The target was PhoB, the OmpR-family phosphate regulon response regulator of Ensifer.

Target sequence: MARVLVITDDPDFFSLLGYVLQAEGFLVSRAIGPGDIAIDEHVDPAVIILDTSENTLEICRSIVSSNKQPAATIALIRSTSCELVARLLPAGVTICVIRPFGLPRLLDILRRAAGSLGERQHPPSRLRLDRLERTVTWKDRTIRLSPIEFGLFADMHRHYGRVRLRTDLLAAGWSQPGLTVRCVDVHVCRLRRTLAPFGETFIETIRSSGYKLVAPPDN

Starting nanobody, numbered sequentially along the chain: QVQLQESGGGLVQPGGSLRLSCAASGRISSNDLMSWFRQAPGKEREFVAVASGGGSDTFYADSVQGRFTVSRDDAKNTVYLQMNSLKPEDTAVYYCAIFEIDEMGVMYLYWGQGTQVTVSS

The two are predicted to dock like this:
């Protein structure tokens, strides 16, 4: 069970984030400002989430003086600037997430950074792929996909229930060089149309992030 | 995935100058931040300088301010560090690093392999 220290002076943001993180199986602690980064309650956080504020410089000094060695420190920032980024680096920040962002994307980043995921999600047994024929079967129906459509679907199926970034999907569907990330959106749209006879919504758009595959579970 | 390769390190006398280069092999956008770090023996890696695309936004560590200049050639996916008035305390392995921003607004830090700079009298 991974420990997450959330450093924020926004009580409403913490309440929402803390609830979501606890539901995902994390142990959550909060610090508000520089004096609150006392280490005895946070003996070994796996991840620090730093919500940047007017006090960020002092908070970074407190993180450094605490001598903690989390697997990652993730900064939530409002804009990119060289000064801000330079001030975050001594605190061990290697990932910055620019606001506004969706919580599902922050969770995906956190899971990758912690090296610990909650429950592994499996696609329903009724959702089957045939790589040789490039087909998808849902219940009793089978639909053939184009090579690109199959590459995208197969990648999302392999990572069932997880957000796949547009760059991940570009790499997965790419047998054609020169494609841009905008091509991912076009081909996901086409894939959705090809899958429409199944009567289910299989591909969820995650705003500002990418796409994921979901389906009704087996009963 | 971005790969970074530094060059231009070497041995120089105090007061001398060196110019480091870092070439990126992947796709680099004007929104990415390209930076220099250094690590002296027995010390933690420390920030030196960073530049945005176009070079209009830069930031320097206090210890190098006024002596070092960071610049970018975005057409060549290359960042430079001009180091003047070098001091023995500038002796370190110098690393190029990039904060690559993806289309979703997430920045990841990638590191180069480093180049040695030695300043000795």
């Amino acid at each position: 069970m991974a420990r997450v220290l959330v450093i924020t002076d926004d009580p409403d943001f913490f309440s929402l984030l803390g609830y979501v993180l606890q539901a995902e199986g994390f142990l959550v602690s909060r610090a508000i400002g520089p004096g609150d980064i006392a280490i005895d309650e946070h003996v070994d956080p796996a991840v620090i989430i730093l919500d940047t504020s007017e006090n960020t410089l002092e908070i970074c000094r407190s993180i450094v003086s605490s001598n903690k060695q989390p697997a990652a420190t993730i900064a939530l920032i409002r804009s990119t600037s060289c000064e801000l980024v330079a001030r975050l680096l001594p605190a061990g920040v290697t990932i910055c997430v620019i606001r506004p962002f969706g919580l599902p994307r922050l969770l995906d980043i956190l899971r990758r950074a912690a090296g610990s995921l909650g429950e592994r999600q499996h696609p329903p047994s009724r959702l089957r792929l045939d790589r040789l024929e490039r087909t998808v079967t849902w219940k009793d129906r089978t639909i053939r996909l184009s090579p690109i459509e199959f590459g995208l679907f197969a990648d999302m199926h392999r990572h069932y229930g997880r957000v796949r970034l547009r760059t991940d999907l570009l790499a997965a569907g790419w047998s054609q060089p020169g494609l841009t990330v905008r091509c991912v959106d076009v081909h996901v749209c086409r894939l959705r149309r090809t899958l429409a006879p199944f009567g289910e919504t299989f591909i969820e758009t995650i705003r500002s992030s990418g796409y994921k595959l979901v389906a009704p579970p087996d009963n | 995935q971005v790969q970074l390769q530094e060059s231009g390190g070497g041995l120089v006398q105090p007061g001398g100058s060196l110019r480091l280069s870092c070439a990126a092999s992947g796709r680099i956008s004007s929104n990415d931040l390209m930076s220099w770090f250094r690590q002296a023996p027995g010390k933690e890696r420390e920030f030196v300088a960073v530049a945005s695309g176009g070079g209009s936004d830069t930031f320097y560590a206090d210890s190098v301010q006024g002596r070092f200049t960071v610049s970018r050639d975005d057409a060549k996916n290359t960042v430079y560090l001009q180091m003047n008035s070098l001091k023995p305390e500038d002796t370190a392995v110098y690393y190029c690093a990039i904060f690559e921003i993806d289309e979703m607004g997430v920045m990841y830090l990638y590191w180069g392999q480093g180049t040695q700079v030695t300043v000795s009298s």

All structures and binding effects described here were computed, and none was measured.

## Design 1: L109D

L109D, in CDR3, was predicted to be strongly deleterious. The binder's Leu109 had rested against target Leu89 and Thr94 and formed a backbone hydrogen bond with Thr94. With aspartate, no reliable complex was modelled, plausibly because a charge is costly to bury beside a leucine.

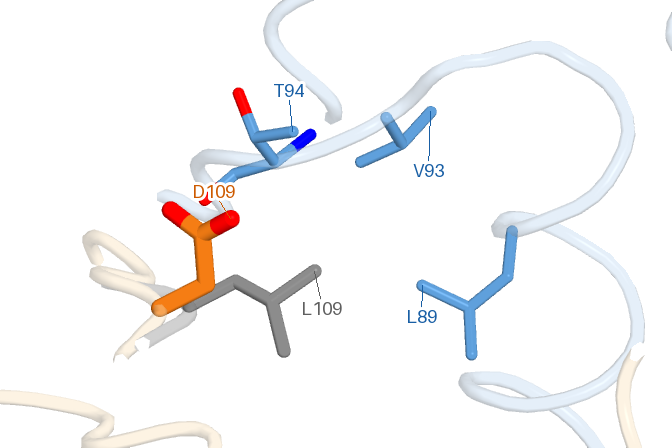
L109D overlaid on the earlier complex near target Leu89, Val93 and Thr94, with the old side chain gray, the new one orange and target residues blue. Dashes in these pictures mark polar contacts in a single prediction; only those that persist from model to model count as bonds in the text.

## Design 2: S52P and L109Y

S52P in CDR2, together with L109Y, ranked far worse than the incumbent, still the starting nanobody. The binder's Ser52 had only grazed target Cys82, whereas Leu109 had engaged Leu89 and Thr94. The variant could not be placed with confidence. Proline restricts the backbone and tyrosine needs more room than leucine, but this design did not separate their effects.

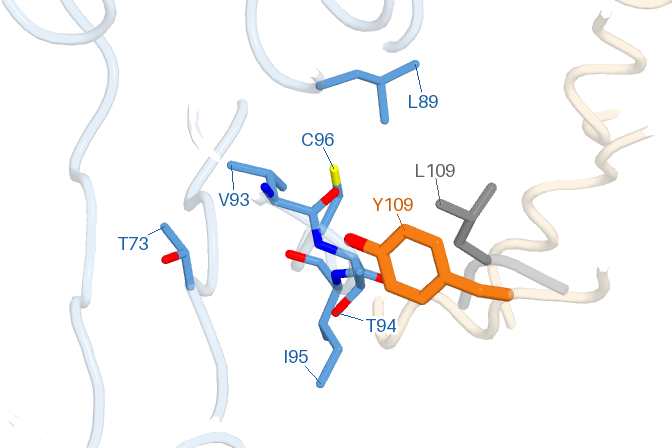
L109Y overlaid on the earlier complex near target Leu89, Val93, Thr94 and Ile95.

## Design 3: G105N

G105N, in CDR3, came out ahead in the prediction and became the incumbent. The binder's Gly105 had formed a backbone hydrogen bond with Ile98 on a target strand. Asparagine kept that bond and also lay against Ile98, suggesting that a modest side chain could add contact without disturbing the backbone pairing.

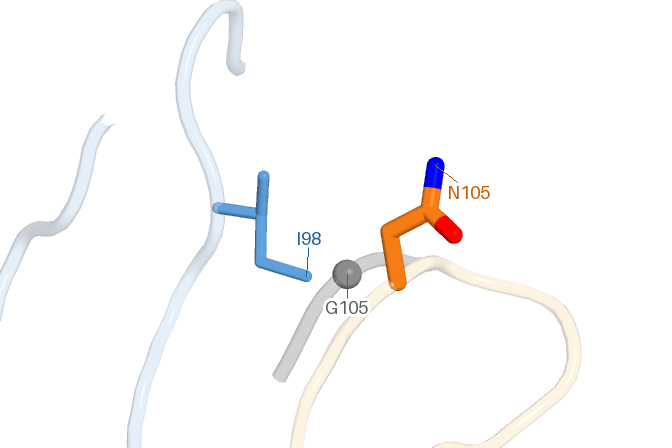
G105N beside target Ile98.

## Design 4: F59Y

F59Y, in CDR2, was predicted to be neutral and was not retained. Both rings lay against Cys82, Glu83 and Ala86 on a target helix. The added hydroxyl apparently brought neither a useful interaction nor a clash.

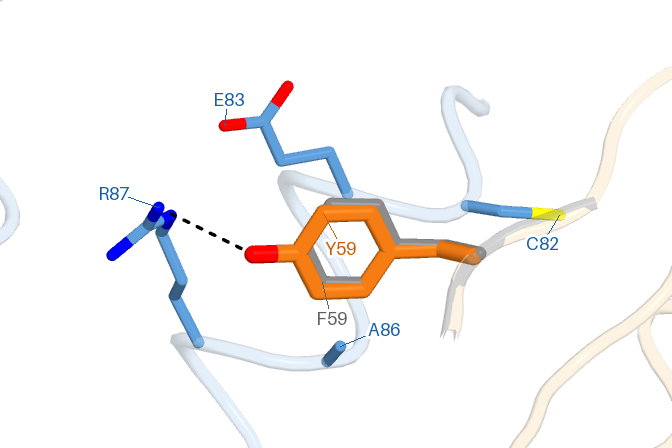
F59Y beside target Cys82, Glu83, Ala86 and Arg87.

## Design 5: V50Q

V50Q, in CDR2, was predicted to be very harmful. The binder's Val50 had made a nonpolar contact with target Cys82, and glutamine left no credible binding arrangement. Its longer, polar side chain may have been a poor fit for a space suited to a compact hydrophobic one.

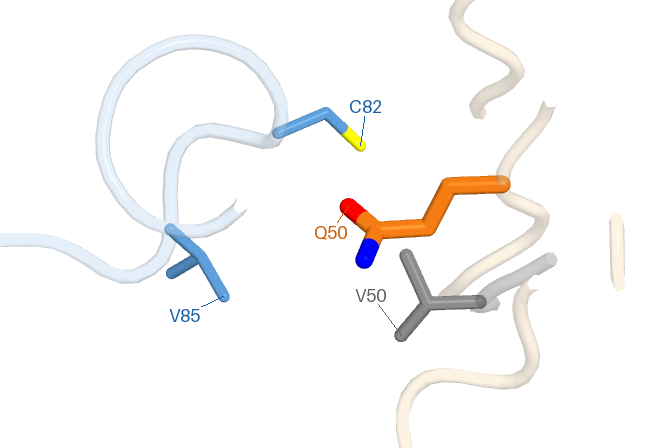
V50Q near target Cys82 and Val85.

## Design 6: L33F and V106W

The pair L33F and V106W ranked far better and was carried forward. In CDR1, the binder's Leu33 had touched only target Val85, whereas phenylalanine also reached Thr80, Ser81 and Cys82. In CDR3, Val106 had touched target Ile109, whereas tryptophan spread across Ile95 and Val97 on the strand and Arg105, Leu106 and Ile109 on a helix.

The nanobody shifted, and its Met107 lost contact with target Ile98. Broader coverage of largely nonpolar surface probably outweighed that loss, although neither ring could be credited individually.

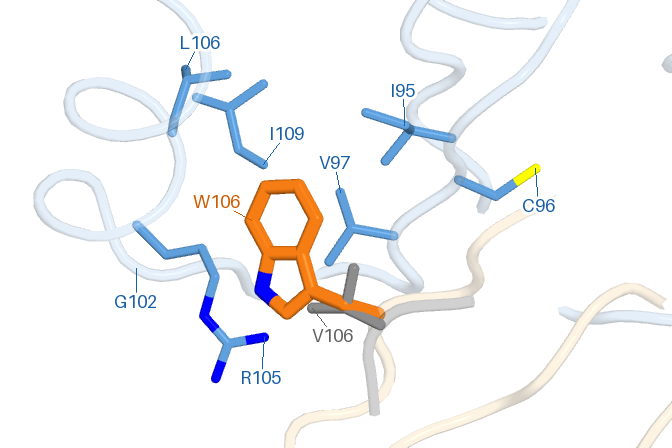
V106W among target Ile95, Val97, Arg105, Leu106 and Ile109.

## Design 7: F99V

F99V, in CDR3, fell far behind in the prediction. The binder's Phe99 had contacted target Val85, Leu89 and Cys96, but valine no longer reached Cys96. The nanobody moved, its Asn105 switched from target Ile98 to Cys96, and the salt bridge from its Asp102 to target Arg105 broke. The large ring may have held the loop in register with the strand.

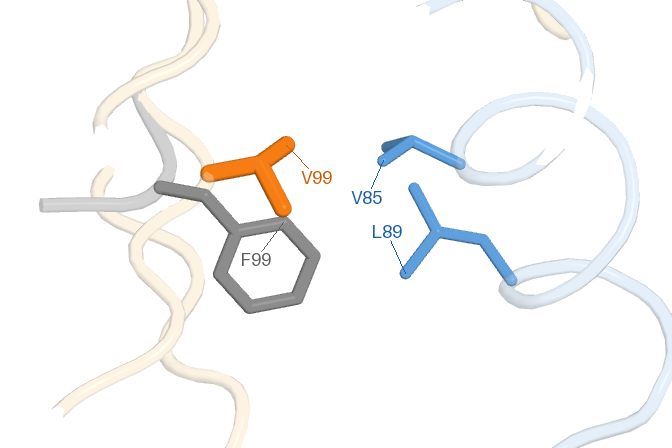
F99V beside target Val85 and Leu89.

## Design 8: N105L

N105L was markedly inferior by the score. Leucine touched target Val97 but lost asparagine's contact and backbone hydrogen bond with Ile98. The binder shifted, gaining contacts through Met104 and Trp106 while losing the Asp102 salt bridge, the Phe99 contact with target Cys96 and the Trp106 contact with Val97. Since glycine and asparagine both supported the Ile98 bond, the loop may have needed a backbone geometry that leucine adopts less readily.

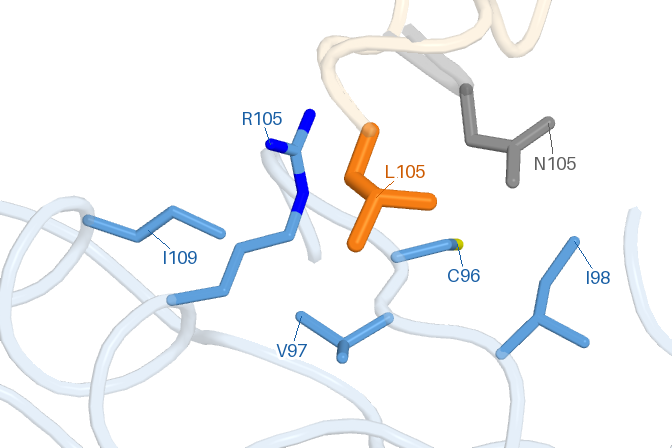
N105L near target Val97, Ile98 and Arg105.

## Design 9: L109Y

L109Y, now made alone, was predicted to be highly deleterious. Tyrosine still touched target Leu89 but lost both the packing and the backbone hydrogen bond with Thr94. In the displaced complex, the binder's Trp111 met Leu89, while its Tyr108 lost a hydrogen bond to target Arg105. The ring was probably too bulky to let the backbones meet.

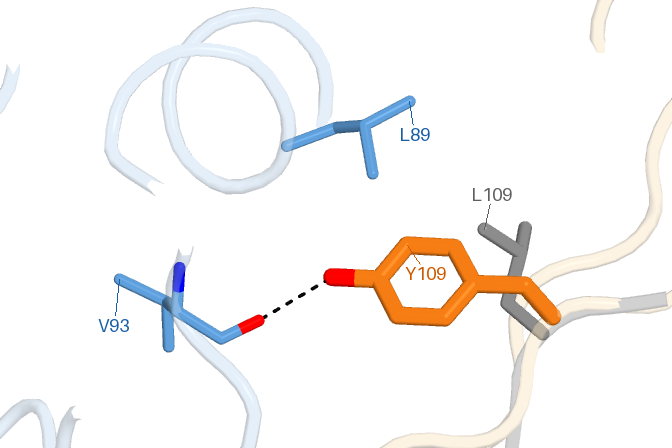
L109Y beside target Leu89 and Val93.

## Design 10: F33R and F99L

F33R combined with F99L ranked much worse. The binder's Arg33 hydrogen-bonded to target Thr80 and still touched Val85, but gave up the ring's contacts with Ser81 and Cys82. Leu99 kept Val85 and lost Leu89 and Cys96. As the binder moved, Asn105 again lost its bond to target Ile98 and paired with Cys96, and the Asp102 salt bridge broke. The resemblance to F99V suggested a role for position 99, although neither substitution was isolated.

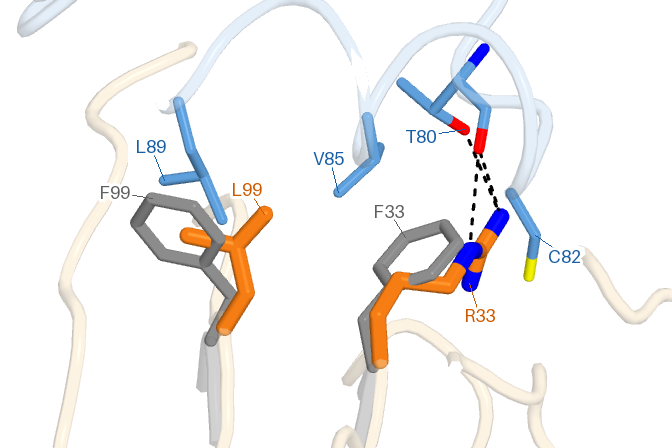
F33R and F99L near target Thr80, Cys82, Val85 and Leu89.

## Design 11: A97S

A97S, at the base of CDR3, was predicted to be beneficial and joined the incumbent. The binder's Ala97 had made no consistent target contact, and serine only brushed target Leu89. Nearby, the binder's Phe99 gained a contact with target Ile95. The benefit may therefore have been indirect, through the seating of the loop.

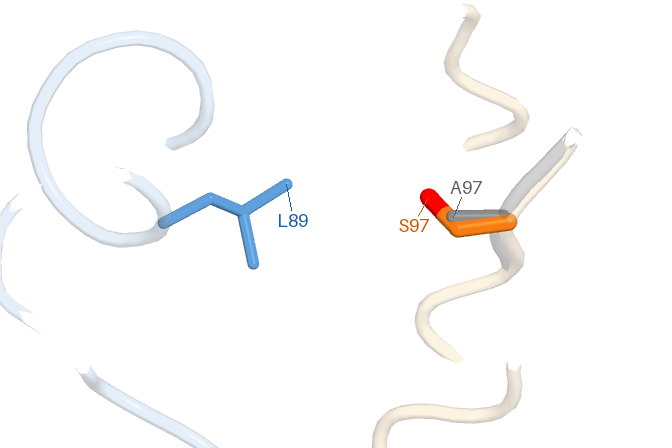
A97S near target Leu89.

## Design 12: S29F and W106V

S29F in CDR1, together with W106V, came out behind in the prediction. Neither serine nor phenylalanine at binder position 29 made a lasting target contact. Val106 kept target Ile109 but relinquished Ile95, Val97, Arg105 and Leu106. The binder's Phe99 also lost Ile95, and Tyr108 lost its bond to target Arg105. Reduced nonpolar coverage was a possible cause, but the two substitutions were confounded.

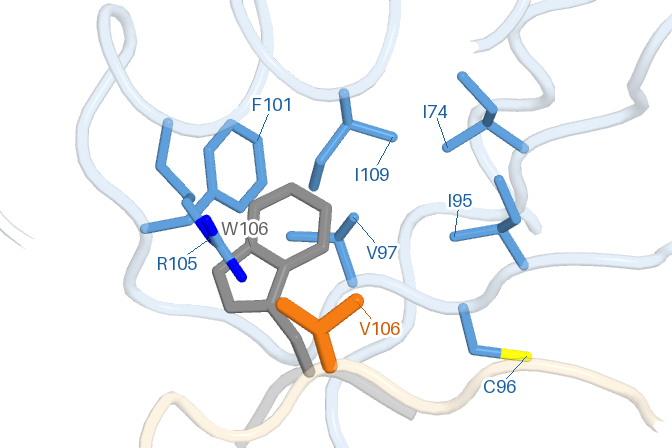
W106V among target Ile95, Val97, Arg105 and Ile109.

## Design 13: I101G

I101G, in CDR3, was predicted to be harmless but offered no gain, so the incumbent stood. Neither residue engaged the target consistently, suggesting that this side chain contributed little to the interface.

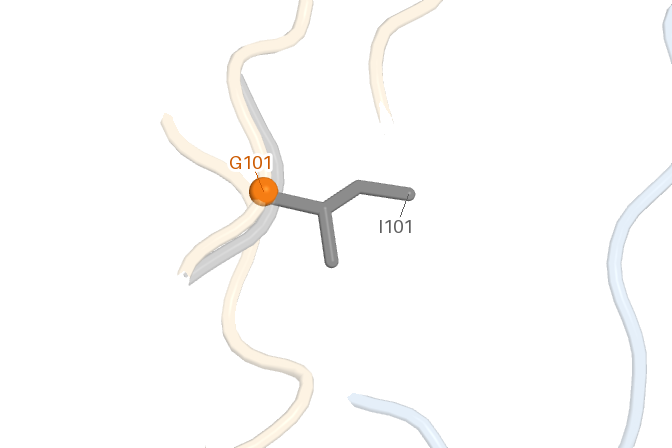
I101G, with no target residue close enough to be drawn.

## Design 14: S29F

S29F alone ranked far worse. Binder position 29 again made no persistent target contact, yet Phe99 lost target Val93 and Ile95, while Met104 gained Arg105. The contacts did not explain so large a penalty, though an indirect effect on loop conformation was possible. Because S29F alone fared worse than the pair in design 12, that earlier loss could not be assigned to W106V.

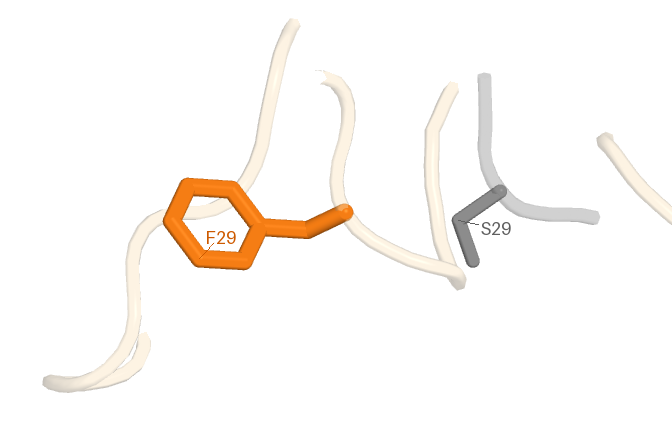
S29F, with no target residue close enough to be drawn.

## Design 15: L109A

L109A was predicted to be harmful. Alanine kept the contact and backbone hydrogen bond with target Thr94 but did not reach Leu89. The binder's Phe99 also lost target Val93, Thr94 and Ile95, while framework Phe37 gained Pro90. Backbone pairing thus seemed insufficient without a side chain that filled the adjoining nonpolar space.

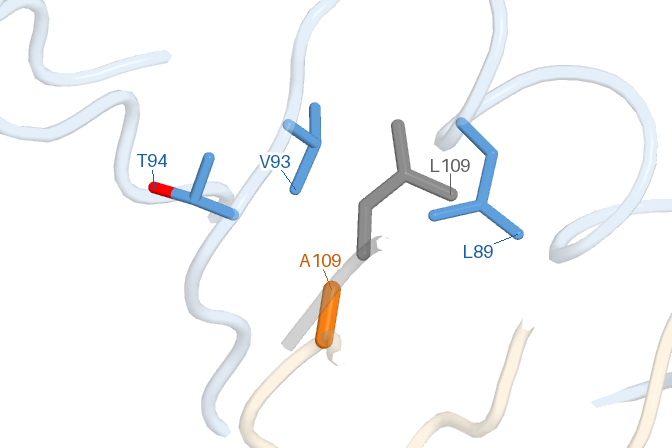
L109A beside target Leu89, Val93 and Thr94.

## Design 16: F99H

F99H was far inferior by the score. In the incumbent, the binder's Phe99 spanned target Val85, Leu89, Val93, Thr94, Ile95 and Cys96. Histidine retained only Val85 and Leu89, and the binder shifted so that its Leu109 detached from Thr94. Like valine before it, the smaller, more polar ring apparently could not fill this hydrophobic site.

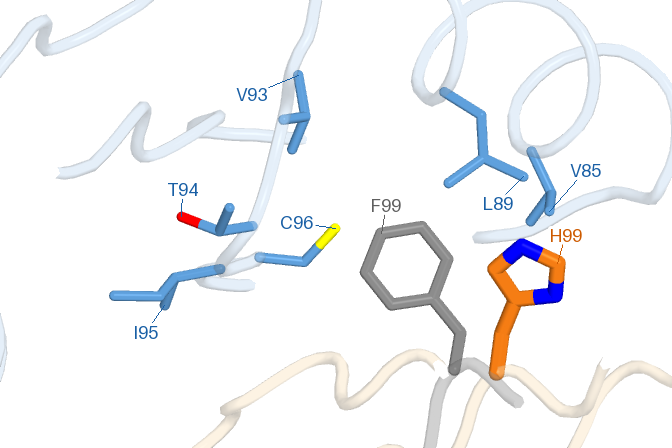
F99H near target Val85, Leu89 and Val93 through Cys96.

## Design 17: L109S

L109S was predicted to be strongly deleterious. Serine preserved the contacts with target Thr94 and added a hydrogen bond to its backbone, but lost Leu89. The binder's Phe99 lost target Ile95, and Phe37 gained Pro90. The larger penalty than with alanine suggested that polarity was unwelcome here, even with an extra hydrogen bond.

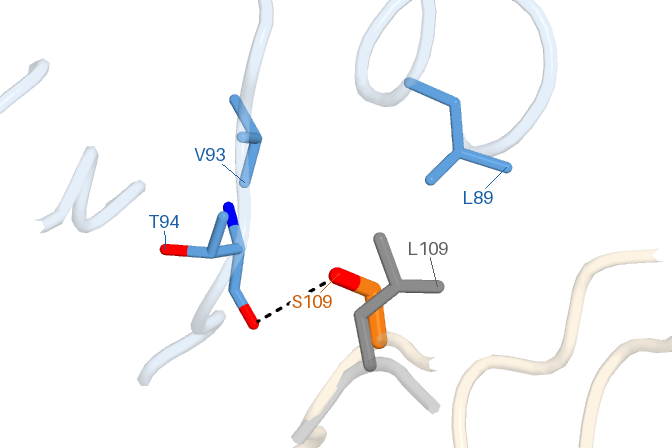
L109S beside target Leu89, Val93 and Thr94.

## Design 18: V50F

V50F came out far behind in the prediction. With phenylalanine replacing the valine that had touched target Cys82, no dependable complex emerged. Taken with V50Q, this suggested that space at binder position 50 was tight, whether the larger residue was polar or hydrophobic.

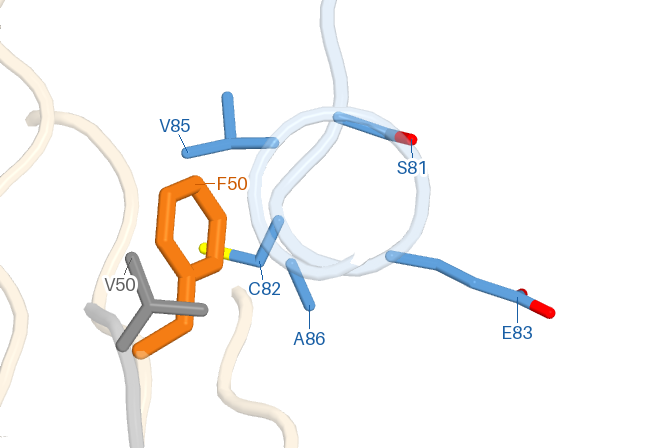
V50F overlaid on the earlier complex near target Cys82, Val85 and Ala86.

## Final design and preferences of the target

Design 11 was the best overall, carrying L33F, A97S, G105N and V106W. It ranked far better than the starting nanobody, and its interface was predicted with confidence.

Final sequence: QVQLQESGGGLVQPGGSLRLSCAASGRISSNDFMSWFRQAPGKEREFVAVASGGGSDTFYADSVQGRFTVSRDDAKNTVYLQMNSLKPEDTAVYYCSIFEIDEMNWMYLYWGQGTQVTVSS

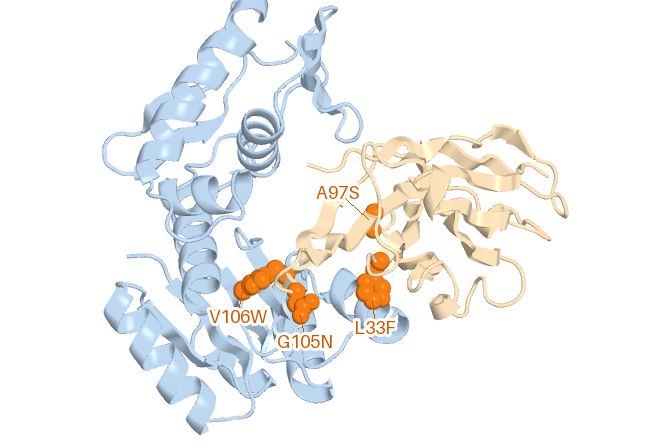
The final complex, with the target pale blue, the binder pale orange and side chains that differ from the start shown as orange spheres.

The predictions favored a CDR3 that paired its backbone with the target, joining binder positions 105, 107 and 109 to target Ile98, Cys96 and Thr94, respectively. Around this pairing, they favored phenylalanine at 99 and leucine at 109 against the hydrophobic surface near target Leu89. Asparagine was preferred at binder position 105, and serine over alanine at 97. Phe33 and Trp106, supported only as a pair, extended coverage toward target Thr80 and the groove between Val97 and Ile109. The binder's Asp102 and Tyr108 supplied polar contacts to target Arg105, but were never varied.

Against the helix bearing target Cys82, the predictions favored compact valine at binder position 50 and accepted phenylalanine or tyrosine at 59. The changes to avoid were larger residues at 50, smaller or more polar ones at 99, small, polar, charged or bulky aromatic ones at 109, leucine at 105 and phenylalanine at 29.